# Fitting an antibody to the helices of an A/B barrel protein

Exposed helices pose a chemical problem for a binder. Their charged and polar side chains are well solvated, and covering them costs energy unless new partners replace the displaced water. The site studied here, on a stress-response A/B barrel domain-containing protein from Photorhabdus, mixes such groups with patches of nonpolar surface.

Target sequence: MIRHILLLKFTPEIKEQQLMTIRDTAISMQYRINGISSVEWGGNVSSENKNKGFTHAITMTFDDHNAISSYLSHPVHDELKDLLIDSVDDIIVFDYEV

Starting antibody Fv: VH: QVQLQESGPGLVKPSETLSLTCTVSGFSVTSREQHWVRQAPGKGLEWLGVILHDGSTIYNTPFTSRLTISVDTSKNQFSLKLSSVTAADTAVYYCARLVLLYFDHWGQGTLVTVSS VL: EIVLTQSPDFQSVTPKEKVTITCRASQSVLSFLHWYQQKPDQSPKLLIKHISELASGIPSRFSGSGSGTDFTLTINSLEAEDAATYYCQQAILLPVTFGQGTKLEIK

A model of the two together, with the target as the first chain:
Amino acid sequence: MIRHILLLKFTPEIKEQQLMTIRDTAISMQYRINGISSVEWGGNVSSENKNKGFTHAITMTFDDHNAISSYLSHPVHDELKDLLIDSVDDIIVFDYEV
Amino acid sequence: QVQLQESGPGLVKPSETLSLTCTVSGFSVTSREQHWVRQAPGKGLEWLGVILHDGSTIYNTPFTSRLTISVDTSKNQFSLKLSSVTAADTAVYYCARLVLLYFDHWGQGTLVTVSS
Amino acid sequence: EIVLTQSPDFQSVTPKEKVTITCRASQSVLSFLHWYQQKPDQSPKLLIKHISELASGIPSRFSGSGSGTDFTLTINSLEAEDAATYYCQQAILLPVTFGQGTKLEIK
Repeated sequence: MIRHILLLKFTPEIKEQQLMTIRDTAISMQYRINGISSVEWGGNVSSENKNKGFTHAITMTFDDHNAISSYLSHPVHDELKDLLIDSVDDIIVFDYEV
Repeated sequence: QVQLQESGPGLVKPSETLSLTCTVSGFSVTSREQHWVRQAPGKGLEWLGVILHDGSTIYNTPFTSRLTISVDTSKNQFSLKLSSVTAADTAVYYCARLVLLYFDHWGQGTLVTVSS
Repeated sequence: EIVLTQSPDFQSVTPKEKVTITCRASQSVLSFLHWYQQKPDQSPKLLIKHISELASGIPSRFSGSGSGTDFTLTINSLEAEDAATYYCQQAILLPVTFGQGTKLEIK
């Protein structure tokens, strides 16, 4: 299994509706895309002040590398990117095997 | 400038194949999900199926044995064929584009009557 | 399959009144509950997306609310042009499903 983590730094202008749409679009992928076993969304709850402006995470679990490749070419992935392009100042992507 | 437009015969005989084409403009037919929805006279909306960007199809369960959705990328079109039609298949047929899990654009609809 | 149940099926209403239409999903659709308006002999028109976002060009008298499984479309001061059939819709799971429709007529 492969864990695909996105850490998100949003623009200060982001609105609650935009956050909800991004969250739910990400969560919906587990119902629409084969090979995704889970999608999690969370806001930062660490009190250590080390989040460096990244306030939210999307964590996706894929069956294998082929599932990630299919996801990256899927239209829902393009929809998520379109939502993020105007809302995000920076993204960290980190993948590891589980 | 995004448009979808249905075309095809308005009258089909029972037991024959209903065949419709949706011509798409303002976007590539392969860039989004392309859906068919129908509405029998005086009834609600019924989803028929979808063709995905990779050419794969998903059909609503009642139609899996009779429905074919296909794409012609050179003409920027996608098509519906429904075999073995009966009077119950008389409906207005819509093509529609799905974006962010809602239909942002619909064709004008075309009435297909199944009658002898 | 996610069943969407609308209420009421039909309502005859007076101009300027407040109208409320409900949609209940058989399981959570998150925020992916959308509303369409359909006038006679026309295609459906997107009215509200993602529970409460008005589509482009839709008057502010329309509003949507709800969460998870229970959703409401509200018309705050009904106008004659609002006589139509209203549908809720989800596509979080296939098959795509619509509510059975709510027809509004003006007295």

Nothing here is measured in the laboratory: all structures and effects on binding are a model's predictions. The prefixes H: and L: mark the antibody's heavy and light chains, and residues without a prefix belong to the target. Numbering runs sequentially along each chain.

At the outset, the light chain lies along the helix running from Q17 to R32. The heavy chain touches S73, P75, E79 and L83, and forms salt bridges from H:E33 to R32 and from H:R32 to D82. Each new design is built from, and compared with, the best so far, called the working design.

## 1. H:E33Y and L:L30N

The modelled interaction gets much weaker, and both mutations are discarded. Originally, H:E33 in CDR-H1 pairs with R32, while L:L30 in CDR-L1 rests against D24 and I27. Tyrosine removes the negative charge, and asparagine replaces a hydrophobic side chain with a polar one. Either could be costly, but the variant cannot be placed reliably on the target, so its contacts are unknown.

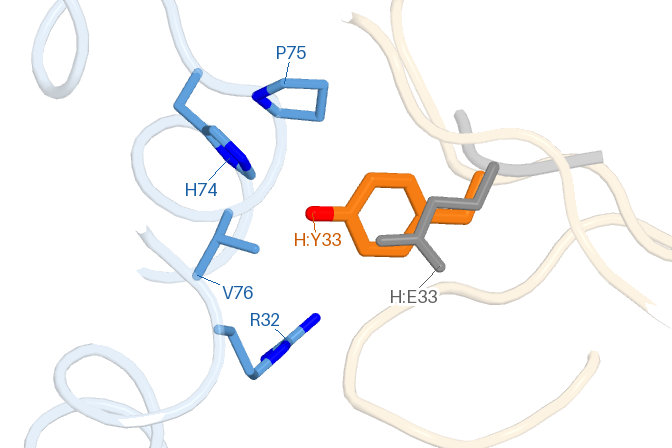
H:E33Y near R32, H74, P75 and V76, with the old side chain in gray, the new one in orange and target residues in blue. Throughout, dashed lines are the polar contacts of just the one model drawn; some don't hold up in repeat predictions, and the text doesn't count them.

## 2. H:L52D and L:I92L

This pair strengthens the modelled interaction and enters the working design. In CDR-H2, H:L52 has no consistent partner, whereas aspartate just reaches H74. In CDR-L3, L:L92 covers S28 and Y31 as isoleucine did. Elsewhere, H:R32 gains a salt bridge with E79, and H:L101 settles against R32. These indirect gains may explain the improvement, which cannot be assigned to either mutation alone.

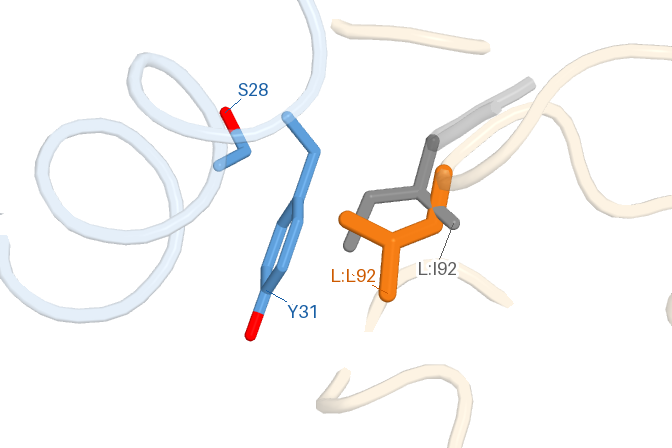
L:I92L beside target residues S28 and Y31.

## 3. L:F32V

The modelled interaction gets stronger, so valine is carried forward. Phenylalanine at this CDR-L1 position lies against D24, T25 and S28, while valine only grazes D24. Across the interface, however, H:D52 now packs against H74 and hydrogen-bonds to it. A smaller side chain may let the whole antibody seat better, even at the expense of local contact.

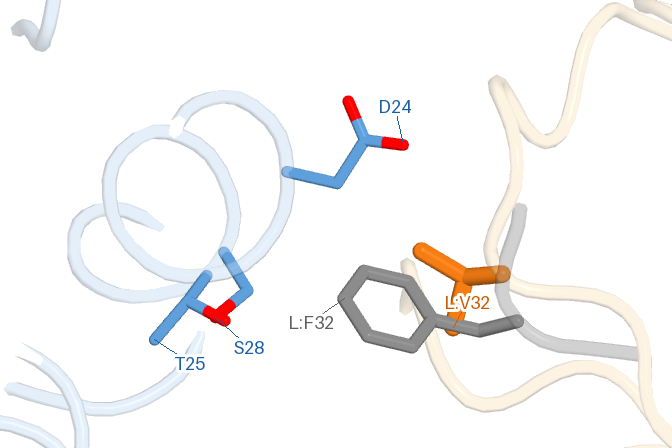
L:F32V facing D24, T25 and S28 of the target.

## 4. L:L94W

Tryptophan leaves the modelled interaction essentially unchanged, and the working design keeps leucine. Both side chains rest on R32 from CDR-L3, so the larger ring finds no new partner. The variant also loses the packing of H:D52 against H74 and the hydrogen bonds from H:H53 to S73, with no evident net cost.

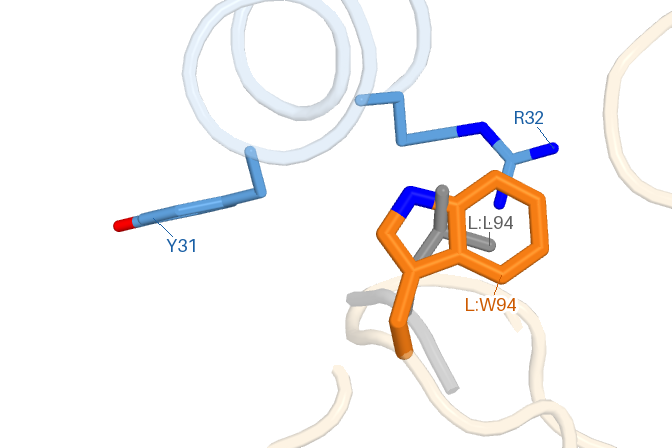
L:L94W with target residues Y31 and R32.

## 5. H:V99Y and L:A91E

The modelled interaction holds about level, and neither mutation is kept. In CDR-H3, tyrosine turns a glancing contact with E79 into real packing. In CDR-L3, glutamate preserves the backbone hydrogen bond to R32 and adds a salt bridge. Meanwhile, H:H53 loses its hold on S73. The cost of stripping water from a new charge may offset the gains, particularly as R32 already has a partner in H:E33.

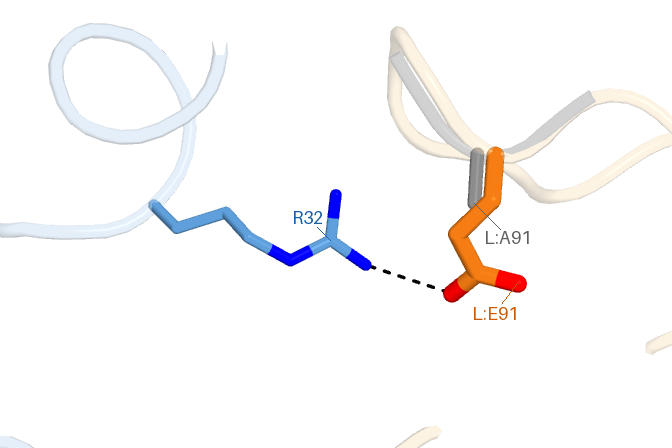
L:A91E next to the target's R32.

## 6. L:S31Y and L:E53A

Together these mutations weaken the modelled interaction and are set aside. L:S31 in CDR-L1 touches M20 and hydrogen-bonds to D24 through both backbone and side chain. Tyrosine packs against M20 and R23 but retains only the backbone bond. In CDR-L2, L:E53 and its alanine replacement both merely brush Q17. The lost bond to D24 is a plausible cause, though the pairing leaves this uncertain.

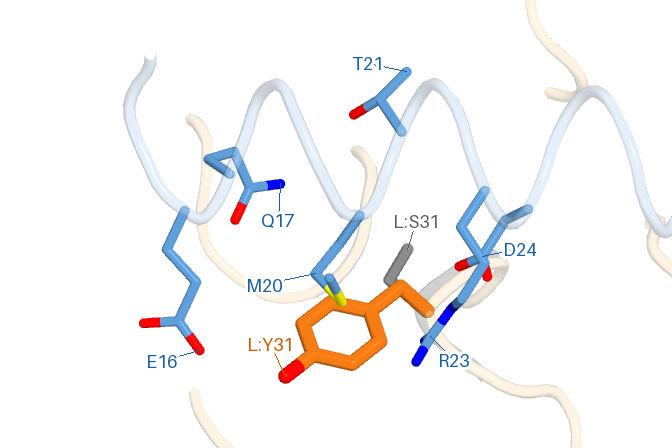
L:S31Y among target residues including M20, R23 and D24.

## 7. H:V99G and H:L101N

The result is a weaker modelled interaction, so the working design stands. H:L101 packs against S28 and R32, whereas asparagine only skims these residues and T25. Like the valine it replaces, H:G99 makes only marginal contact, and H:H53 loses its contacts with S73. Reduced hydrophobic packing and a more flexible CDR-H3 could both contribute.

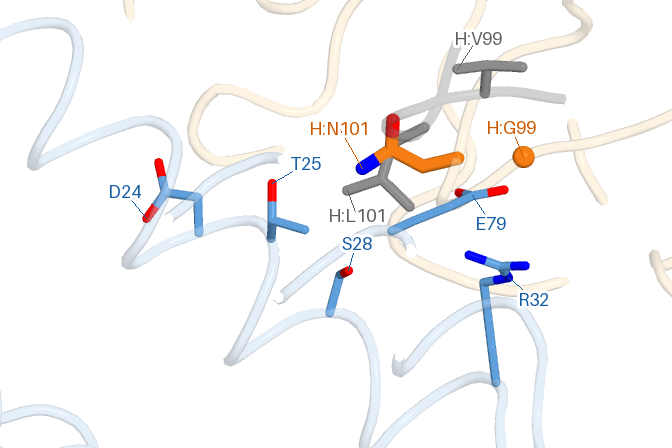
H:L101N and H:V99G with target residues D24, T25, S28, R32 and E79.

## 8. H:R32G and L:V32F

The modelled interaction gets weaker, and the pair is dropped. Glycine in CDR-H1 gives up the salt bridge with E79 and scarcely reaches P75. The restored phenylalanine presses on D24 and S28, and L:E53 gains a hydrogen bond to Q17, but H:D52 loses H74. This mirrors design 3, suggesting that the ring may add to the cost of the missing charge.

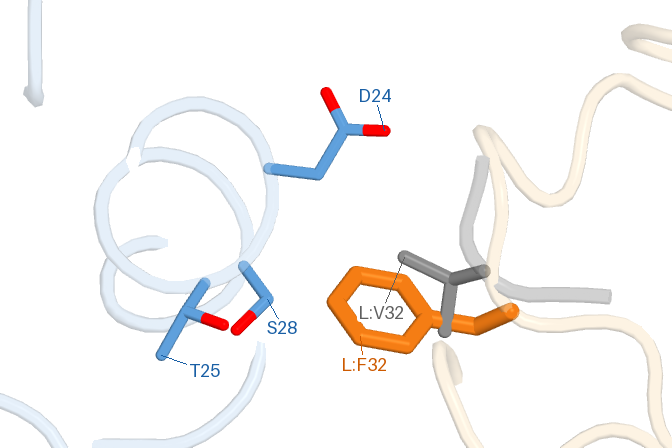
L:V32F opposite target residues D24, T25 and S28.

## 9. H:T30I and L:V32W

Here the modelled interaction becomes far weaker, and neither change survives. In the working design, H:T30 in CDR-H1 lightly touches P75, as L:V32 does D24. The variant yields no trustworthy arrangement of the complex. Crowding by tryptophan would fit the earlier preference for valine over phenylalanine, but an effect of isoleucine cannot be excluded.

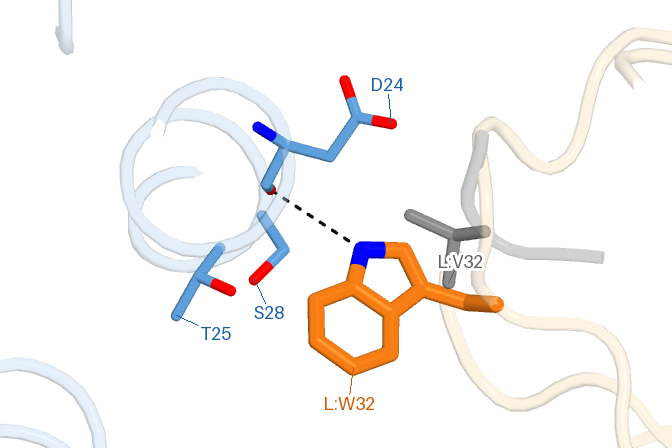
L:V32W shown with D24, T25 and S28 of the target.

## 10. L:L30F and L:S31T

These neighbouring CDR-L1 mutations make the modelled interaction weaker and are not retained. Phenylalanine covers D24 and I27 just as leucine does. Threonine keeps both hydrogen bonds to D24 but loses serine's packing against M20. With so little changed, the contacts explain the result only partly; the ring or the extra methyl group may fit the helix less comfortably.

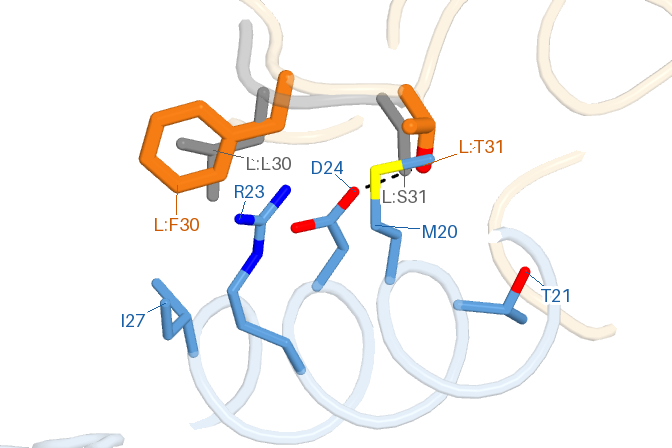
L:S31T and L:L30F along the target helix bearing M20, D24 and I27.

## 11. L:S52T

There is no appreciable change in the modelled interaction, and serine stays. Both residues hydrogen-bond to Q17 from CDR-L2. Their shared hydroxyl group probably does the work, with threonine's methyl group simply tolerated.

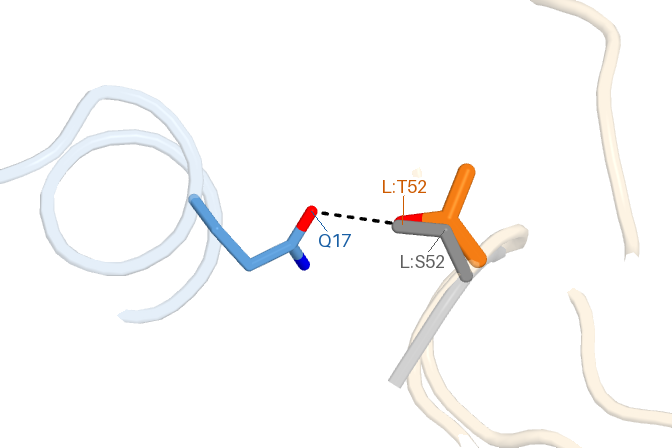
L:S52T beside the target's Q17.

## 12. H:L101F and L:S31R

The modelled interaction weakens, leaving the working design as it is. Phenylalanine adds T25 to leucine's contacts with S28 and R32. Arginine trades serine's hydrogen bonds to D24 for packing and a salt bridge, and L:E53 gains contacts with Q17 and T21. However, H:D52 no longer packs against H74, and H:H53 loses its bonds to S73. The bulkier residues may disturb the overall fit more than their new contacts repay.

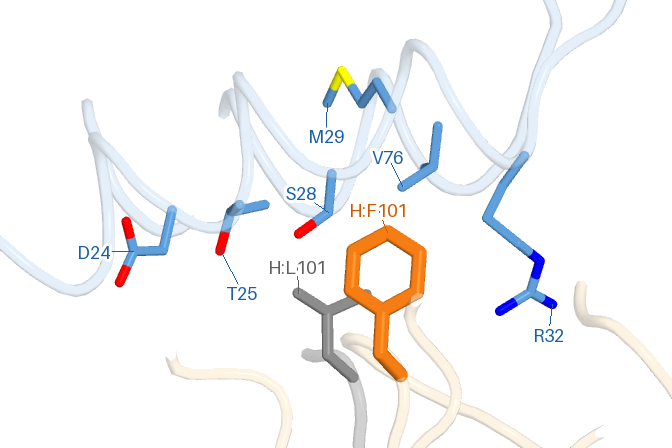
H:L101F surrounded by target residues including T25, S28 and R32.

## 13. H:D52Y and H:L98G

A weaker modelled interaction rules out this pair. Aspartate's hydrogen bond and packing with H74 give way to faint tyrosine contacts with R32, H74 and V76. In CDR-H3, glycine loses leucine's light touch on R32 and E79. The salt bridge from H:R32 to E79 also disappears, along with some contact between H:H53 and S73, suggesting a wider shift in the heavy-chain loops.

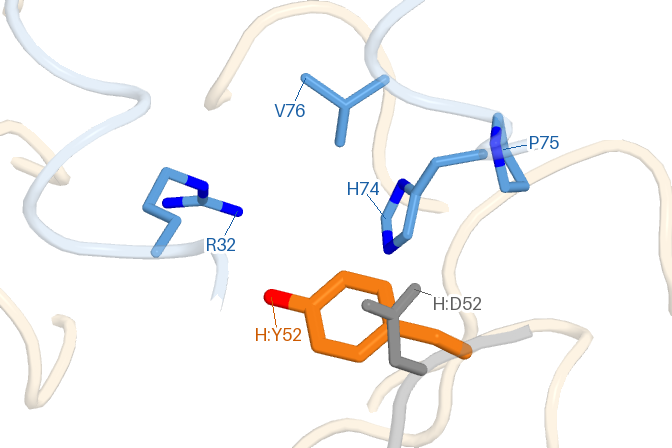
H:D52Y near target residues R32, H74, P75 and V76.

## 14. H:R32N and H:L101G

With these mutations the modelled interaction gets weaker, and both are rejected. Asparagine hydrogen-bonds to E79 but cannot supply arginine's salt bridge, while glycine abandons the packing against S28 and R32. H:V99 gains contact with E79, but H:D52 and H:H53 loosen their hold on H74 and S73. Lost charge and lost hydrophobic surface are both reasonable explanations.

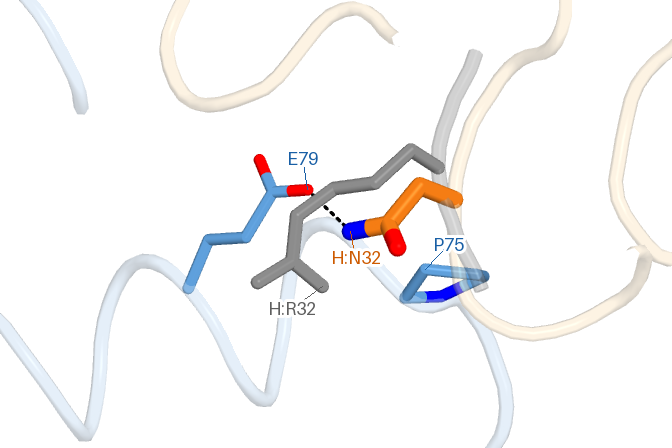
H:R32N with the target's P75 and E79.

## 15. H:L98Q and L:H50S

The modelled interaction grows stronger, and both mutations join the working design. H:Q98 remains at the fringe of R32 and no longer brushes E79. In CDR-L2, serine preserves the backbone hydrogen bond to Q17 but gives up histidine's packing against T21. H:L101 shifts its packing from R32 to D24, and H:H53 loses a hydrogen bond to S73. The contacts offer no clear explanation, although a smaller light-chain residue may give CDR-H3 room to settle.

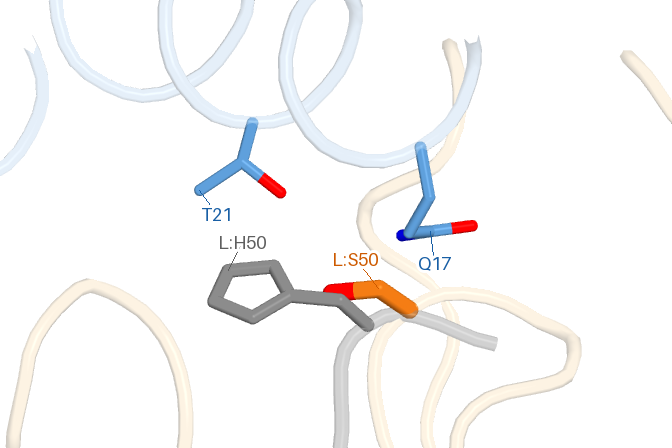
L:H50S beside target residues Q17 and T21.

## The resulting antibody

Design 15 is the best overall, with a modelled interaction far stronger than that of the start. It carries H:L52D, H:L98Q, L:F32V, L:H50S and L:I92L.

Final sequence: VH: QVQLQESGPGLVKPSETLSLTCTVSGFSVTSREQHWVRQAPGKGLEWLGVIDHDGSTIYNTPFTSRLTISVDTSKNQFSLKLSSVTAADTAVYYCARQVLLYFDHWGQGTLVTVSS VL: EIVLTQSPDFQSVTPKEKVTITCRASQSVLSVLHWYQQKPDQSPKLLIKSISELASGIPSRFSGSGSGTDFTLTINSLEAEDAATYYCQQALLLPVTFGQGTKLEIK

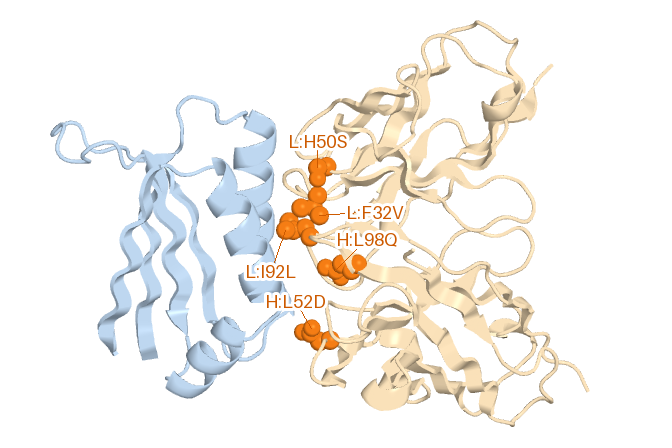
The final complex, with the target in pale blue, the antibody in pale orange and side chains that differ from the start as orange spheres.

## What this target wants from a binder

The predictions favor complementary charges on the heavy chain: acidic H:E33 against R32, basic H:R32 against E79, and a short hydrogen-bonding side chain, H:D52, at H74. On the light chain, they favor small, polar L:S31 at D24, supported by backbone hydrogen bonds from L:S50 to Q17 and from L:A91 to R32.

Around these polar contacts, the favored design packs mostly with leucines. H:L100 covers E79 and L83, H:L101 covers D24 and S28, and L:L30 meets D24 and I27. L:L92, L:L93 and L:L94 line S28, Y31 and R32.

The clearest single preference is for compact L:V32 over phenylalanine. Other lessons come from paired mutations and are less certain, but the predictions argue against removing the heavy-chain salt bridges, enlarging L:S31, or replacing H:L101 with a tiny, polar or aromatic residue. Added bulk often makes more local contact without strengthening predicted binding, so each mutation is best judged across the whole interface.